Student: The target is catechol 2,3-dioxygenase from Enterobacterales: MAVTHGVQHIGLAVSNLEESAAFFTDLLGWQEVKRREDYPAIFVKDEALTLTLWKTQTEEPVQFNRKNNVGLHHLALRVETKDGLYEILEVLKAHQVEIEFEPTLIREGPSMHMMCYEPSGIRIEFYYPG

The starting binder is an antibody Fv: VH: QVQLQESGPGLVKPSETLSLTCTVSGFKVKHFDLHWVRQAPGKGLEWLGVIAYKGNTHYNTPFTSRLTISVDTSKNQFSLKLSSVTAADTAVYYCARISKILDDHWGQGTLVTVSS VL: EIVLTQSPDFQSVTPKEKVTITCRASQSVNNLLHWYQQKPDQSPKLLIKHASTLVSGIPSRFSGSGSGTDFTLTINSLEAEDAATYYCQQLRSYPYTFGQGTKLEIK

A model of the two together, with the target as the first chain:
């Protein structure tokens, strides 16, 4: 039996703090629950997960790069319905979010997923389990 | 290309309801937060409210009892209703797509005069 | 509610001069501040988003700076067509309030 019980929160370093927060709150319907003005940082959550978004401390941050940097490869967020996955696609396209690939089956299915980049360039997956 | 255009009666009697429609092209109303702003003659801009793309609304405090913002996705339109108007509600009314992510787009504005 | 106070309310300026307009917020808005230009009988036109990002198609003589509570719009070499009223707006929290406006006129 594991001695930990899920994820308490995930901290992300972001270069475009307000835009990255708006991606979650304004496009995905997450709620802003806290701010730190001194770092700065913005904490956002849905019903299951809290993300703590922390502004990079330099004006020339190293870009997110899953192939070159040890760290996050992507963040996968669960979507409960197939229709919800396509609704997310439409909203992201309307807001000119960079889409890596549109909804597609994982192997033979029934799971489906899609992949995009949030405003600071972090790779976000939306995953429908089927 | 993105366009927003206000339409509705230019003259409204006191105590009646001001009703405006914003017709949109170049994007779908169901994907964006949509705002109303007004400007009384010779005065500054006053934010009235927003309807978020998920359907929830937020109104500026003085208008919470009188203002209704709604969307009609089938016509690609959104609307403003302001009840119980007085001469103080005489203004140019603007619809706008205001975003923290994308650039703004504003309608041309329409003057609504409240007079007997 | 976040109150935005612009300064000055009015300024009469000579072409080619540098013009500075300030906007002060009653509490921090981080970089969520927009600048608009409005000419008579026209809708507001977005000049600067997020305090300092120049909107596509806006002349490079316009620039914005600041964060938190103190913001500045600068016009580096004023042209006659820049006679207008300028507004700041914050997008940090509802209501998305505007400053009272700064009117620029050409001498």
């Amino acid at each position: 039996m594991a001695v930990t019980h899920g994820v308490q929160h995930i901290g992300l370093a972001v270069s475009n703090l307000e835009e990255s927060a708006a991606f979650f709150t304004d496009l995905l319907g997450w709620q802003e629950v806290k701010r730190r003005e001194d770092y700065p940082a913005i904490f956002v959550k849905d019903e299951a997960l809290t993300l703590t978004l922390w502004k990079t401390q330099t004006e020339e941050p190293v870009q997110f790069n899953r192939k070159n940097n040890v760290g996050l490869h992507h963040l996968a967020l669960r979507v409960e319905t197939k229709d919800g996955l396509y609704e997310i696609l439409e909203v992201l396209k309307a807001h000119q979010v960079e889409i890596e690939f549109e909804p597609t089956l994982i192997r033979e299915g029934p799971s489906m997923h899609m992949m995009c980049y949030e405003p600071s360039g972090i790779r976000i997956e939306f995953y429908y389990p089927g | 290309q993105v366009q927003l255009q206000e339409s509705g009666p230019g003259l409204v009697k006191p105590s009646e309801t001001l009703s405006l429609t914003c017709t949109v092209s170049g994007f779908k109303v169901k994907h964006f937060d949509l705002h109303w702003v007004r400007q009384a003659p010779g005065k500054g801009l006053e934010w009235l409210g927003v309807i978020a793309y998920k359907g929830n609304t937020h109104y500026n405090t003085p208008f919470t009892s009188r203002l209704t913002i709604s969307v009609d996705t089938s016509k690609n339109q959104f609307s403003l209703k302001l009840s119980s108007v007085t001469a103080a509600d005489t203004a140019v009314y603007y619809c706008a797509r205001i975003s923290k992510i994308l650039d703004d787009h504003w309608g041309q504005g329409t003057l609504v005069t409240v007079s007997s | 509610e976040i109150v935005l106070t612009q300064s000055p309310d009015f300024q009469s300026v000579t072409p080619k001069e540098k013009v500075t307009i300030t906007c002060r917020a009653s509490q921090s808005v981080n970089n969520l501040l927009h600048w608009y230009q409005q000419k008579p009988d026209q809708s507001p036109k977005l000049l600067i988003k997020h305090a300092s990002t120049l909107v596509s198609g806006i002349p490079s003589r316009f620039s914005g700076s600041g964060s938190g509570t103190d913001f500045t719009l600068t016009i580096n070499s004023l042209e006659a067509e820049d006679a207008a009223t300028y507004y700041c707006q914050q997008l940090r929290s509802y209501p998305y309030t505007f400053g009272q406006g700064t009117k620029l006129e050409i001498k």

Where does it sit?

Tutor: Mainly on target helices, where acidic E18, E19, D26 and E90 accompany nonpolar A22, L27, V91 and A94. Binder residues are marked VH or VL, and each chain is numbered sequentially. All structures and outcomes here are computed, not measured.

Student: VL L32 rests against target E18. How would you characterise the impact of VL L32N on the bound state?

Tutor: It is predicted to be greatly destabilised, so the start remains the parent, our best design so far. No reliable pose emerges, but polar asparagine may lose leucine's packing.

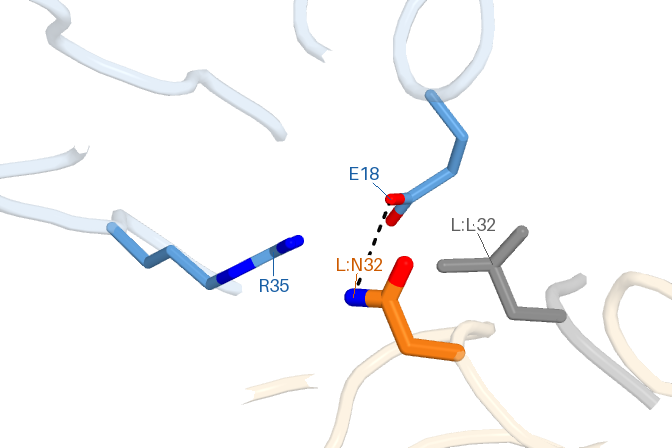
VL L32N near target E18 and R35, with the old side chain gray, the new orange and target residues blue. Only one of the repeated predictions is pictured each time, with dashes for its possible hydrogen bonds; the discussion ignores those that don't recur across predictions.

Student: VH L102 lies against target H95 and Q96. What would you anticipate from VH L102H?

Tutor: A steep decline in predicted binding. The pose is uncertain; perhaps a polar ring fits there less well than leucine.

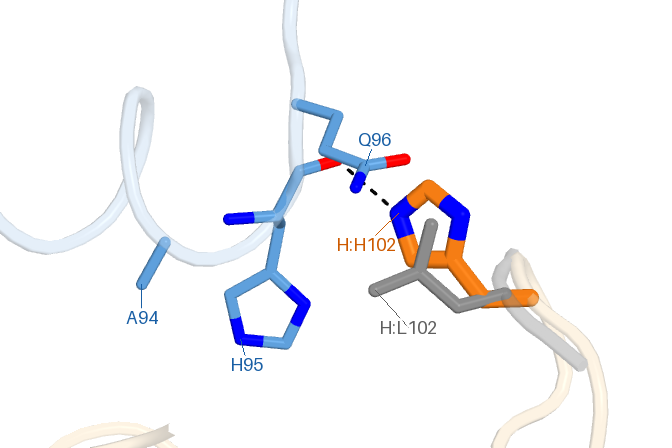
VH L102H beside target A94, H95 and Q96.

Student: VH Y53 touches target L27 and V91 and hydrogen-bonds to L27's backbone, while VH I101 touches A22 and L27. Is VH Y53H with VH I101V bad news?

Tutor: Yes, the prediction is far worse, with no dependable pose. Both side chains shrink, possibly uncovering the nonpolar patch, but neither can be blamed alone.

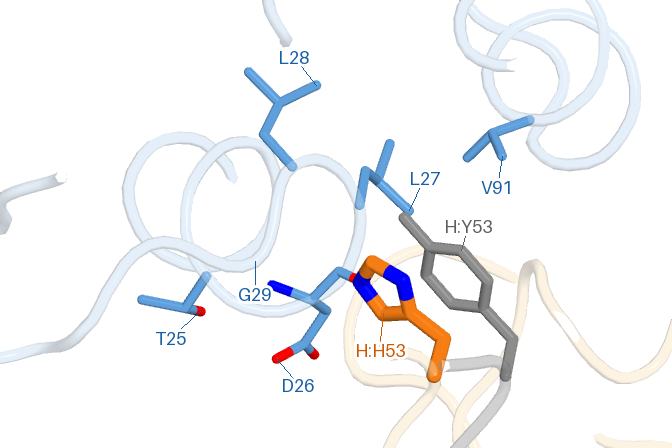
VH Y53H near target D26, L27 and V91.

Student: VL R92 forms a salt bridge with target E37 but presses against positive R35. Would VL R92Y make a poorer binder?

Tutor: No, it is predicted to be about as good, and the parent stays. Tyrosine still contacts target R35, and losing both an attraction and a repulsion may even out.

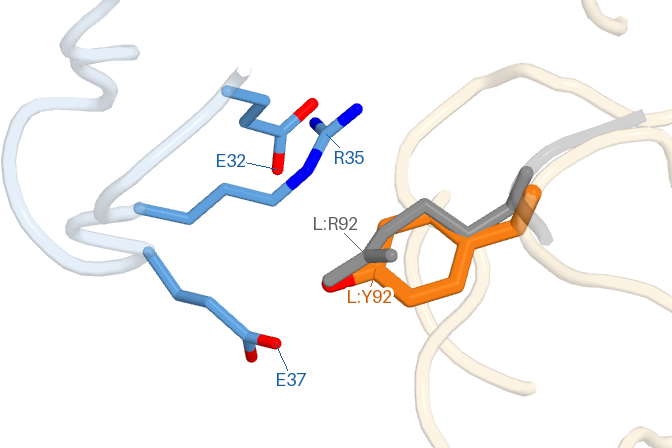
VL R92Y with target E32, R35 and E37.

Student: VL L32 touches target E18, and VL H50 touches and hydrogen-bonds to E19. How do VL L32R and VL H50R together affect the bound state?

Tutor: The modelled complex is destabilised, and its pose is unclear. Two arginines may be too bulky despite suiting the target's charge, though their effects cannot be separated.

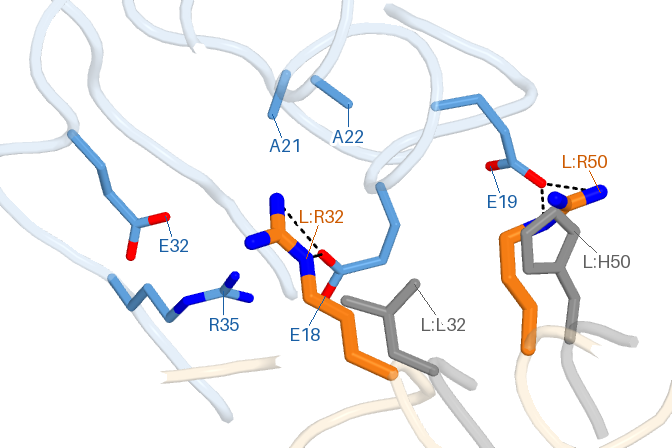
VL L32R and VL H50R near target E18 and E19.

Student: VH I101 contacts target A22 and L27. What would you expect from VH I101L?

Tutor: An improvement in predicted binding, so this becomes the parent. Leucine keeps both contacts and adds target E19, probably because branching farther from the backbone suits this surface.

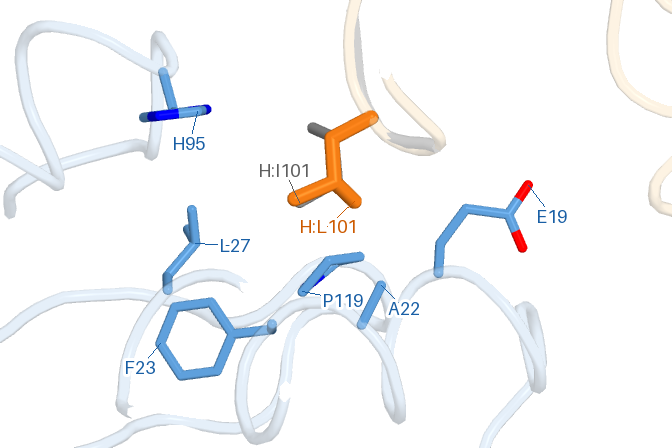
VH I101L among target E19, A22, F23 and L27.

Student: Is VH Y53L bad news, given tyrosine's packing against target L27 and V91 and its bond to L27's backbone?

Tutor: No, the prediction is good news, and the change carries forward. Leucine only grazes target D26, L27 and V91, but VH H31 gains a hydrogen bond to E87 and VH K54 meets G29. The benefit may come from the loops settling differently.

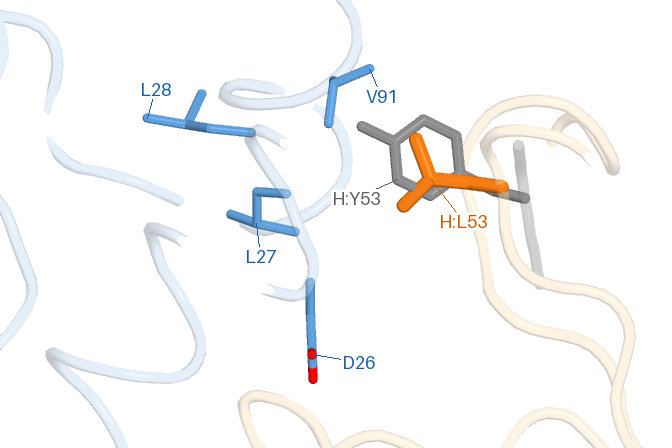
VH Y53L near target D26, L27 and V91.

Student: In this parent, VH K30 just brushes target E87, and VH S99 brushes H95. Suppose VH K30D and VH S99R are present. Is the binder poorer?

Tutor: Yes, it is predicted to be much poorer, with no trustworthy pose. Aspartate might repel target E87, arginine might crowd H95, or both.

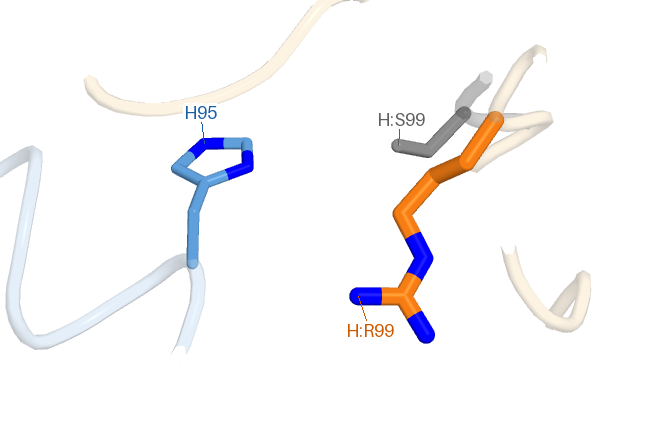
VH S99R near target H95, laid onto the parent's pose.

Student: VH K100 leans on target A22. What does VH K100P do to the bound state?

Tutor: It is computed to be strongly destabilised. The pose is unresolved, but proline removes a positive charge near an acidic surface and may distort CDR-H3.

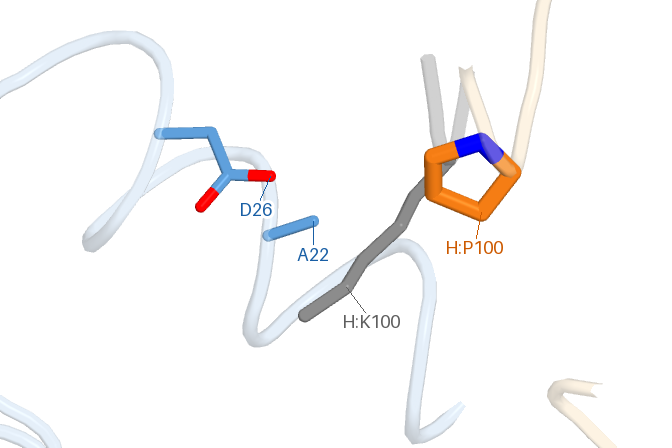
VH K100P near target A22 and D26, laid onto the parent's pose.

Student: VL N30 touches and hydrogen-bonds to target E18. What do you anticipate from VL N30S?

Tutor: Better predicted binding, giving a new parent. Serine keeps both interactions, while VL R92 switches its salt bridge from target E37 to E32. These contacts do not clearly explain the gain.

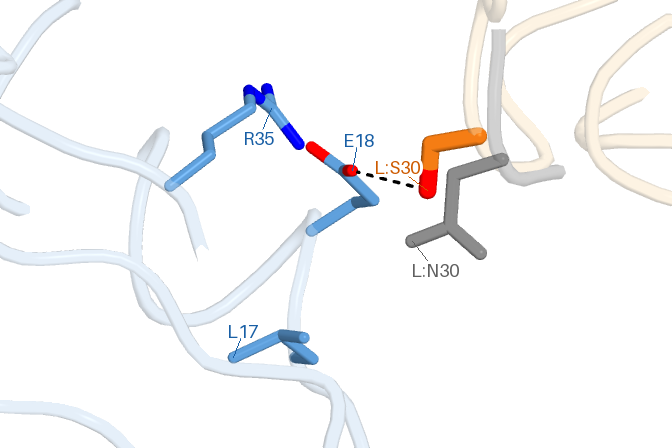
VL N30S beside target L17, E18 and R35.

Student: VH A52 has no steady target contact, and VL H50 hydrogen-bonds to target E19. Is VH A52K with VL H50K bad news?

Tutor: No, it is good news for predicted binding, and both join the parent. VH K52 forms a salt bridge with target D26, and VL K50 forms one with E19 while still lying against it. Matching charges probably helps, though this step isolates neither change.

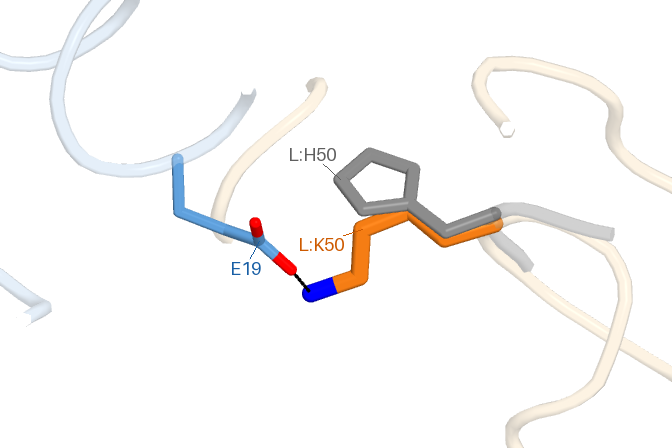
VL H50K beside target E19.

Student: VH F32 covers target A94 and H95, while VL R92 pairs with E32 and touches R35. Would VH F32I with VL R92F make a poorer binder?

Tutor: Yes, a poorer one is predicted. VL F92 retains target R35 but loses the salt bridge. VH I32 scarcely reaches A94 and H95, and VH H31 loses A94. Together these losses may outweigh the relief of like-charge contacts, including VH D33's with target D26.

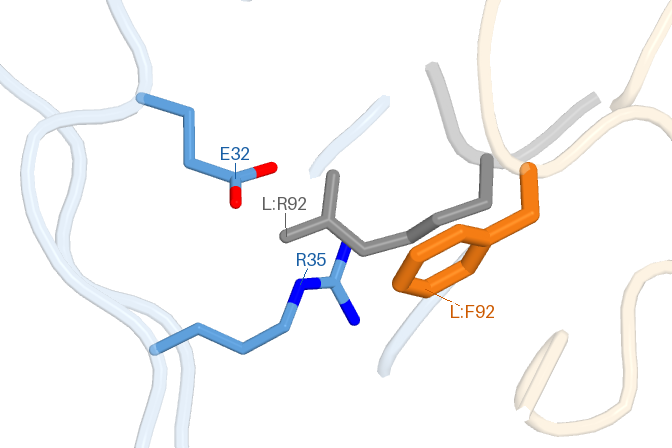
VL R92F with target E32 and R35.

Student: VH L53 lightly touches target D26, L27 and V91. What is the impact of VH L53N on the bound state?

Tutor: It is predicted to be destabilised, although asparagine hydrogen-bonds to the backbone of target D26. That bond may not repay the cost of stripping water from an amide beside a nonpolar patch.

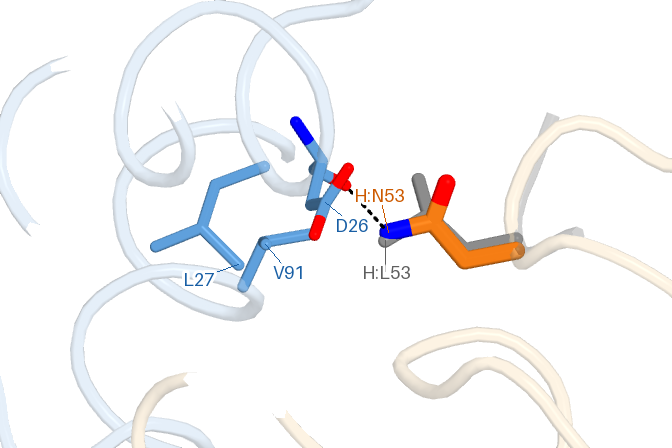
VH L53N near target D26, L27 and V91.

Student: VH K52 pairs with target D26, and VL L32 touches E18. What would you expect from VH K52T with VL L32F?

Tutor: A large decline in predicted binding. Threonine loses the salt bridge and VH K100 loses target A22, although phenylalanine still touches E18 and VH K30 gains a bridge to E87. The lost bridge is a plausible cause, but the larger ring may contribute.

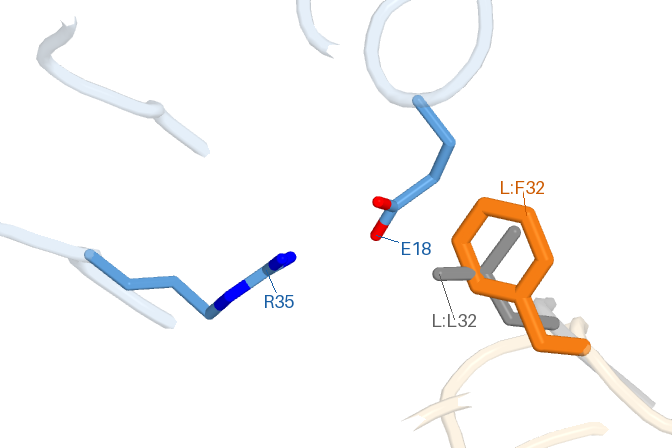
VL L32F near target E18 and R35.

Student: Which design ranks highest overall?

Tutor: The one carrying VH A52K, Y53L and I101L with VL N30S and H50K. It has a confidently modelled interface and is predicted to bind far better than the start: VH: QVQLQESGPGLVKPSETLSLTCTVSGFKVKHFDLHWVRQAPGKGLEWLGVIKLKGNTHYNTPFTSRLTISVDTSKNQFSLKLSSVTAADTAVYYCARISKLLDDHWGQGTLVTVSS VL: EIVLTQSPDFQSVTPKEKVTITCRASQSVSNLLHWYQQKPDQSPKLLIKKASTLVSGIPSRFSGSGSGTDFTLTINSLEAEDAATYYCQQLRSYPYTFGQGTKLEIK

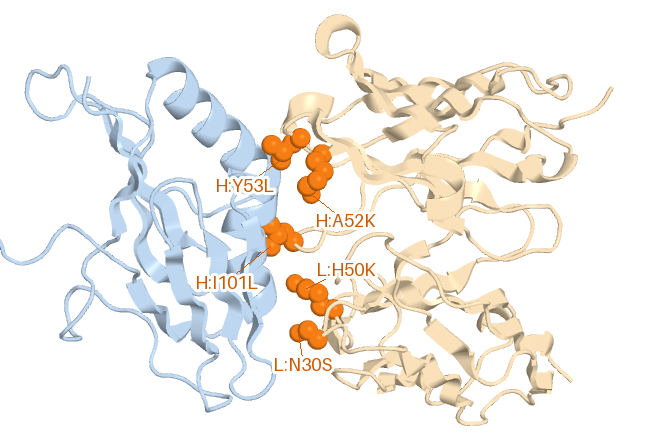
The final complex, with the target pale blue, the binder pale orange and side chains differing from the start as orange spheres.

Student: What does this target want from a binder?

Tutor: The predictions favor positive charges facing its acids: VH K52 and K100 at target D26, and VL K50 at E19. They also favor nonpolar packing, with VH L101 on target A22 and L27, VH F32 and L102 around H95, and VL L32 on E18. VL S30 and VH H31 supply hydrogen bonds to target E18 and E87, respectively. Leucine beats tyrosine and asparagine at VH 53, while VL 92 tolerates tyrosine in the starting design.

They argue against asparagine at VL 32, histidine at VH 102 and proline at VH 100. On evidence from paired changes only, they also discourage arginines at VL 32 and 50, and giving up the salt bridge from VH K52.